# Substitutions in a minibinder against ParA

A tyrosine stands out on a helix of the bacterial chromosome partitioning protein ParA, its ring touched by several side chains of our 88-residue starting minibinder. Nearby, the target offers a hydrophobic patch and a group of arginines.

Target sequence: MARSEGPLVVCVINLKGGVGKSTIAALLARRAYSQRRKDVLAIDIDPQANLSQALMRTQYNTFLNNREPSIVEVFAGYRPPGQSRRGASGLGATDVAYTVLGDEQRSLQLIPSRFDFSDNLTQSVRPDPRVLARFLSAEFQQKDLILIDCAPTESVLTRAAYHASGLVLVPVKPEYFATIGFPLLRESLTDFSSQNRGHTIQVAGVVINNGFYHGGNNGGPEKTRALAEIRAEAARNGWHVFAREIPFSRGFPKMMRGDNSYSGNADMFYQFADEFFSRIGM

Starting binder: MLDKFYKSFLSPYEVKLIEGFEDTKLKNELGIPDNKEDIKVEFISFVDIVSFSLDDVSDEQIEKFIERVENSEELLNFIVKIFKESKK

That tyrosine is target Y262, and binder helix 3 supplies most of the starting interface. All structures and outcomes here come from a structural model, so they are plausible predictions that no measurement has checked. Each variant is made from the baseline, the best design so far, and compared with it.

## D59K

Problem: Binder D59, in helix 4, has no stable contact with the target. Can reversing its charge with D59K matter?

Solution: The variant comes out ahead in the prediction and becomes the baseline. K59 finds no lasting partner either, but the binder shifts, bringing its L17 against target Y262 while its E37 and D38 lose contacts. No direct contact explains the gain.

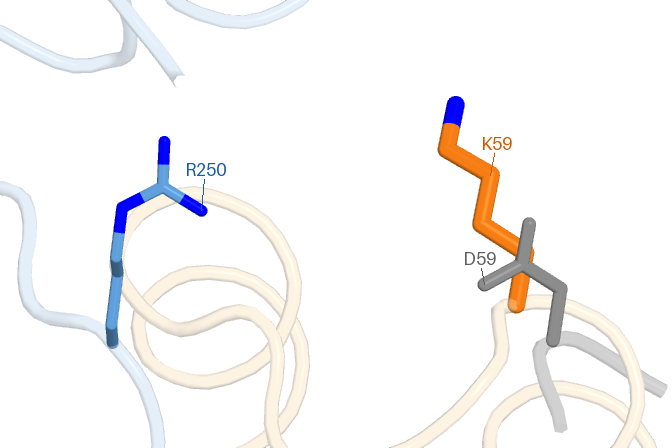
D59K is shown near target R250, with the old side chain gray, the new one orange and the target blue. Throughout, dashed lines are the polar contacts of just the one model drawn; the description keeps to bonds found in a majority of the models.

## L54N

Problem: Binder L54, in the loop after helix 3, rests against target S249 and Y262. What does the polar substitution L54N do?

Solution: It is computed to be favorable and is carried forward. N54 stays against Y262 and hydrogen-bonds to target N265, suggesting that an amide suits this partly polar spot.

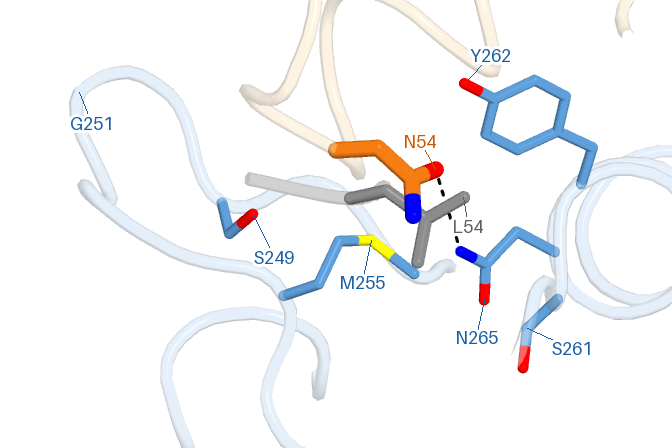
L54N is shown among target S249, G251, M255, S261, Y262 and N265.

## F52H

Problem: Binder F52, in helix 3, touches target T23 and F248 and shares a backbone hydrogen bond with S249. How does F52H fare?

Solution: The prediction is about level, so F52 stays. Histidine contacts target T23 and F212, and perhaps one flat ring can stand in for another.

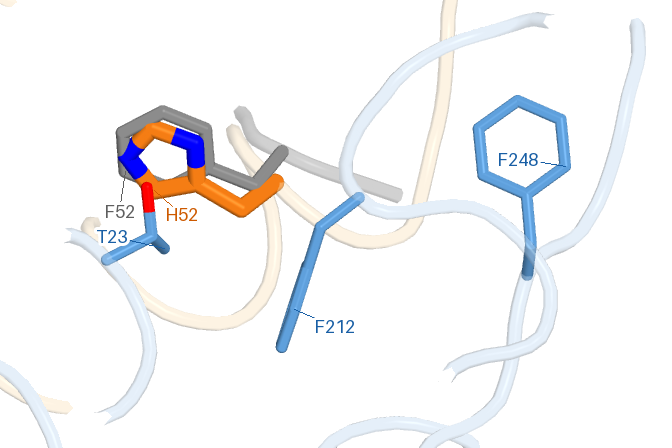
F52H appears with target T23, F212 and F248.

## K25Y

Problem: Binder K25, in helix 2, lies against target D267 and hydrogen-bonds to it through its own backbone. What follows from K25Y?

Solution: This variant falls behind in the prediction. Y25 makes no lasting contact, and binder L26 leaves target Y270. A flexible, positive side chain may fit better beside the aspartate.

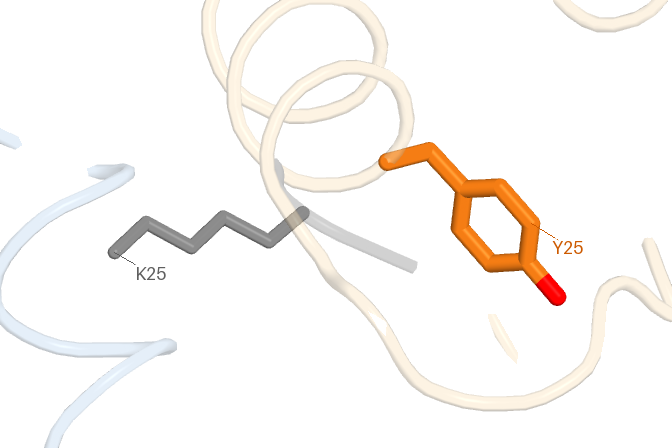
K25Y is shown with the old binder laid onto the new pose and no target residue near enough to draw.

## K16T/E42H/S45E

Problem: Binder K16, in helix 2, touches target Y262. In helix 3, E42 forms a salt bridge with target R31 and a hydrogen bond with S34, while S45 grazes target L27 and R30. What happens with K16T/E42H/S45E?

Solution: The combination comes out ahead in the prediction, and all three enter the baseline. T16 keeps Y262 and adds a backbone hydrogen bond to target N260, H42 rests on S34, and E45 takes over the bonds to R31 and S34. Position 45 may present the acid better, though this variant alone cannot divide the credit.

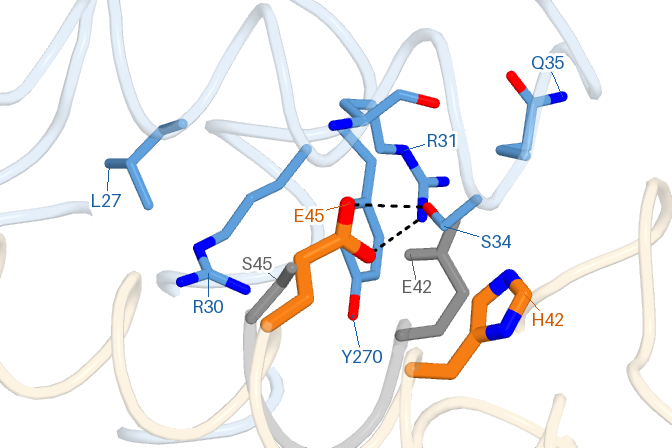
E42H/S45E is shown with target L27, R30, R31, S34, Q35 and Y270.

## F46W/E63Q/I66Q

Problem: Binder F46, in helix 3, contacts target Y262, S263 and A266. In helix 4, E63 and I66 both touch target R57, the former through a salt bridge. Where does F46W/E63Q/I66Q land?

Solution: It lands far behind in the prediction. Of its predecessor's partners, W46 keeps only Y262. Both glutamines still touch R57, but its salt bridges to binder positions 63 and 48 disappear. Extra ring bulk, lost charge pairing or lost hydrophobicity could each contribute.

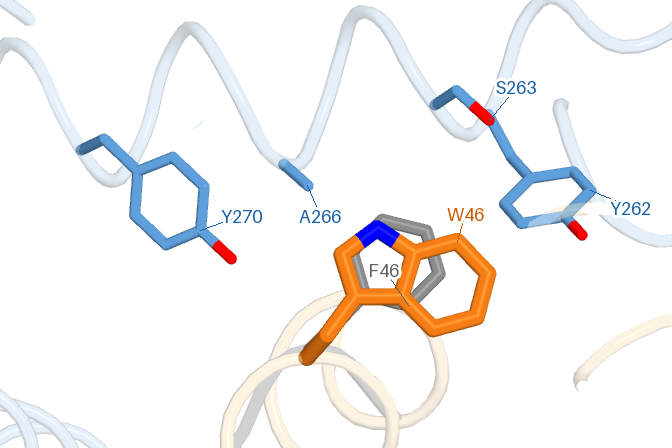
F46W appears beside target Y262, S263, A266 and Y270.

## H42E

Problem: Binder H42 leans on target S34. What if H42E restores the original glutamate?

Solution: The reversal is computed to be unfavorable. E42 regains its salt bridge with target R31, but binder F52 moves off target G20, I24 and N209. With E45 present, a second acid may compete for R31 and displace the helix.

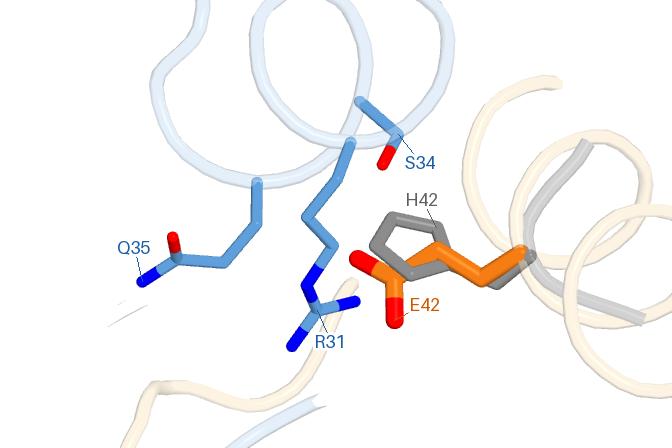
H42E is shown with target R31, S34 and Q35.

## N28F

Problem: Binder N28, in the loop after helix 2, has no regular target partner. What does the aromatic substitution N28F bring?

Solution: The computed result is essentially unchanged, and N28 remains. The ring finds no stable contact, which probably explains the tie.

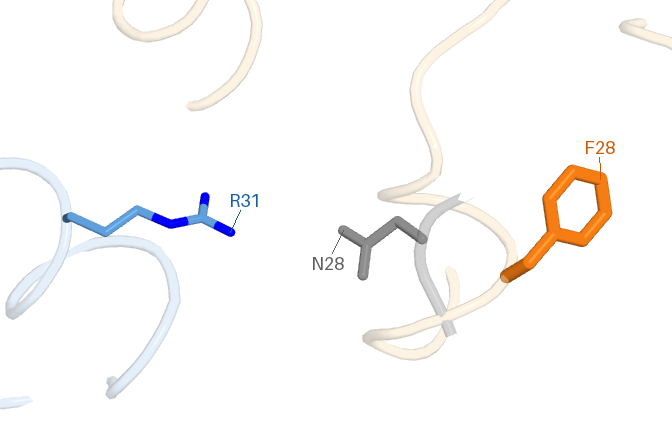
N28F appears near target R31.

## T24S/H42E/F52E

Problem: Binder T24, in helix 2, touches target Y270, and H42 touches target S34. Binder F52 now nestles among target G20, T23, I24, L27, N209 and I246. How does T24S/H42E/F52E compare?

Solution: The prediction puts it behind the baseline. S24 and E42 only brush the target, and E52 retains just T23. A carboxylate probably suits this largely nonpolar pocket poorly, although H42E is already unfavorable alone.

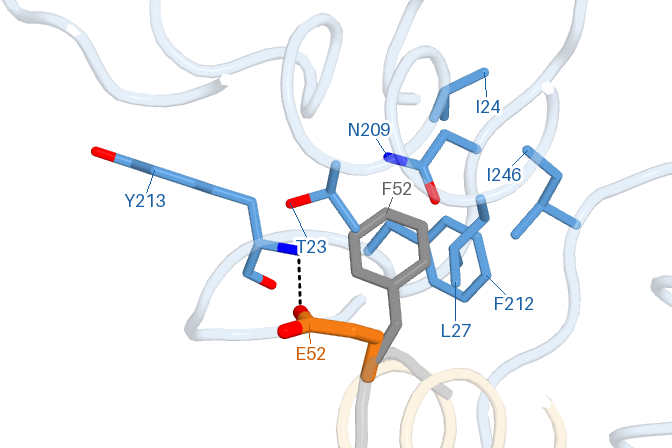
F52E is shown with target T23, I24, L27, N209, F212, Y213 and I246.

## I32E

Problem: Binder loop residue I32 makes no persistent target contact. Does adding charge with I32E change anything?

Solution: The two designs roughly tie in the prediction, so the baseline stands. E32 also lacks a partner, and a new salt bridge from binder E29 to target R31 brings no evident net benefit.

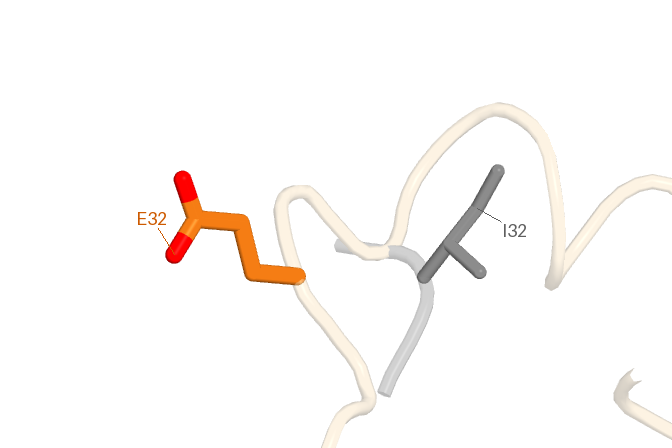
I32E is shown with the old binder laid onto the new pose and no target residue within drawing range.

## P33V

Problem: Binder P33, in the same loop, also has no stable contact. What happens when P33V releases its backbone constraint?

Solution: The substitution is computed to be neutral and is not kept. V33 does not engage the target, suggesting a tolerant stretch of loop.

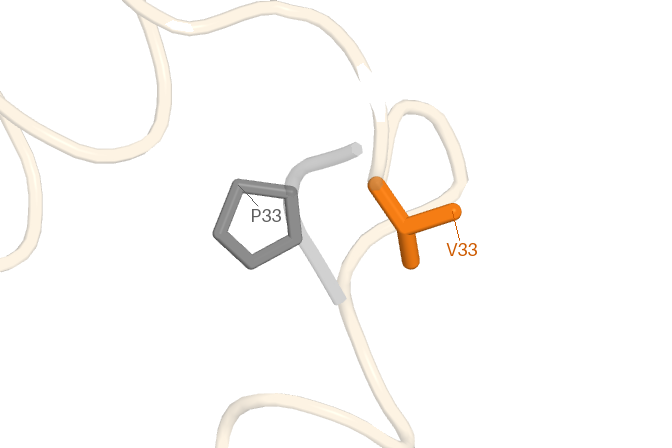
P33V is shown with the old binder laid onto the new pose and no nearby target residue to draw.

## E45V

Problem: Binder E45 forms a salt bridge with target R31 and hydrogen-bonds to its backbone and to S34. How does the nonpolar substitution E45V fare?

Solution: Valine comes out behind in the prediction. It touches target R30, but the loss of glutamate's polar bonds likely outweighs that contact.

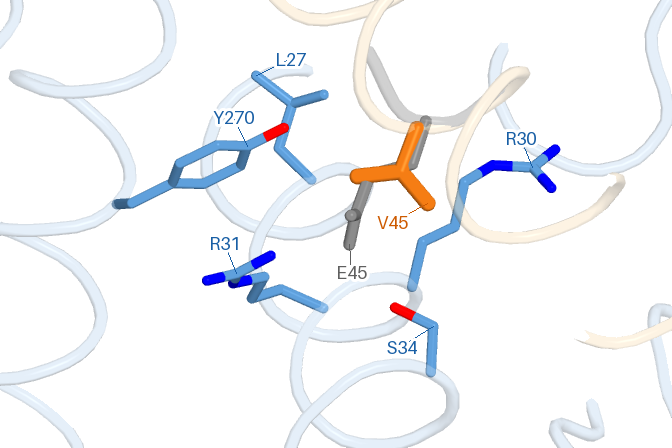
E45V appears with target L27, R30, R31, S34 and Y270.

## E45K

Problem: The baseline still has E45 bonded to target R31 and S34. What about E45K, with its long, positive side chain?

Solution: It is computed to be strongly unfavorable, and the binder can no longer be placed reliably. Repulsion from target R30 and R31 is a reasonable inference, but there are no dependable contacts to inspect.

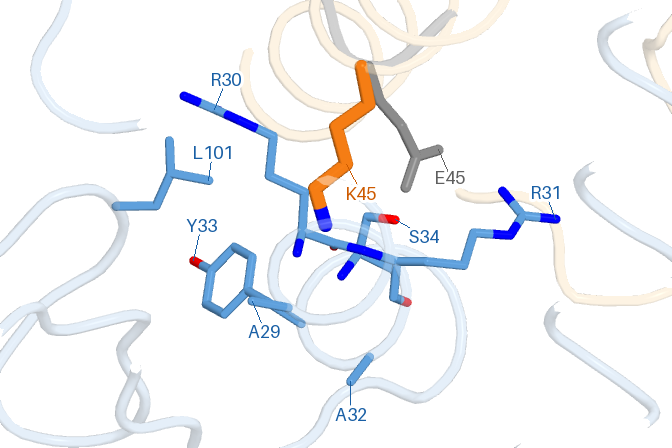
E45K is laid onto the earlier pose beside target A29, R30, R31, A32, Y33, S34 and L101.

## V41T/H42E/F52E

Problem: In binder helix 3, V41 touches target Y33 and L101, H42 meets target S34, and F52 occupies the pocket around target I24. What does V41T/H42E/F52E do?

Solution: The variant trails far behind in the prediction, with no trustworthy binding arrangement. It shares two substitutions with the less damaging T24S/H42E/F52E, hinting that a hydroxyl at position 41 adds a cost.

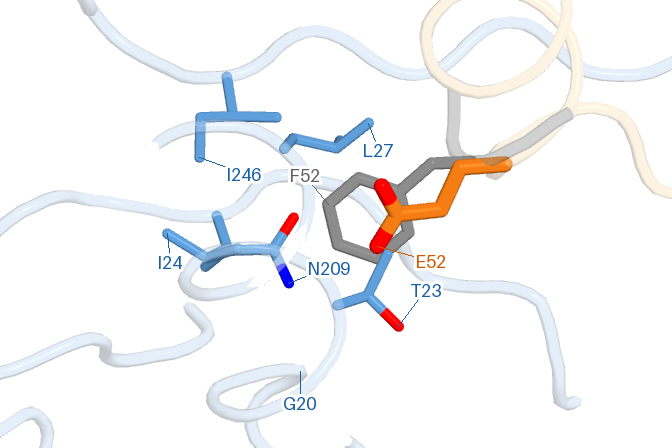
F52E is laid onto the earlier pose among target G20, T23, I24, L27, N209 and I246.

## K40Y/V41T/H42E

Problem: Binder K40, in helix 3, has no consistent partner, while V41 and H42 together touch target Y33, L101 and S34. How does K40Y/V41T/H42E turn out?

Solution: This combination is computed to be highly unfavorable, and the binder's placement is uncertain even with F52 intact. Disturbing positions 41 and 42 together may unseat the helix, though K40Y could contribute.

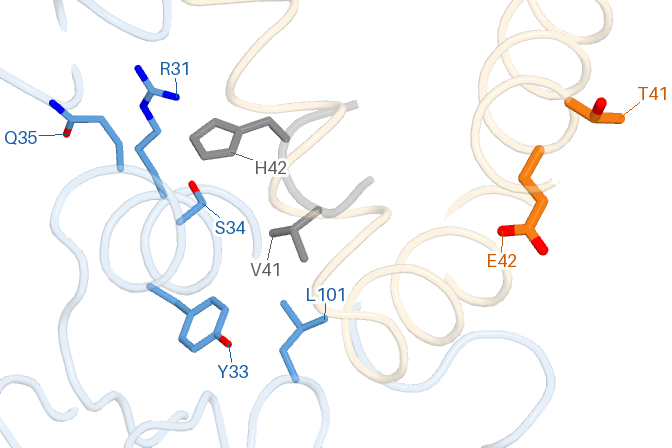
V41T/H42E is laid onto the earlier pose with target R31, Y33, S34, Q35 and L101.

## What ParA wants from a binder

The best design carries K16T/E42H/S45E/L54N/D59K and comes out far ahead of the start in the prediction, with a confidently modelled interface.

Final binder: MLDKFYKSFLSPYEVTLIEGFEDTKLKNELGIPDNKEDIKVHFIEFVDIVSFSNDDVSKEQIEKFIERVENSEELLNFIVKIFKESKK

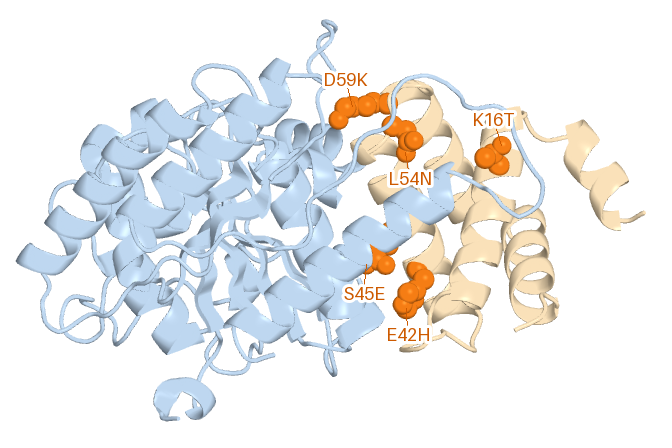
The final complex shows the target in pale blue, the binder in pale orange and the changed side chains as orange spheres.

The predictions favor a helix that combines nonpolar packing with well-placed acids. Binder F46 and V50 meet target Y262, I49 meets target L27 and F269, and V41 meets target Y33 and L101, though none of these binder positions is varied alone. At binder position 52, phenylalanine and histidine do about equally well.

Glutamate is favored at binder position 45, facing target R31 and S34, along with histidine at 42 and an asparagine at 54 that reaches target N265. Binder D38, D48 and E63 pair with other target arginines. Lysine is preferred to tyrosine at binder position 25 and to aspartate at 59, while loop positions 28, 32 and 33 tolerate the substitutions tried.

The predictions disfavor valine or lysine at binder position 45 and a second acid at 42. On evidence from combinations only, they also caution against threonine at 41, glutamate at 52, and tryptophan at 46 together with glutamines at 63 and 66.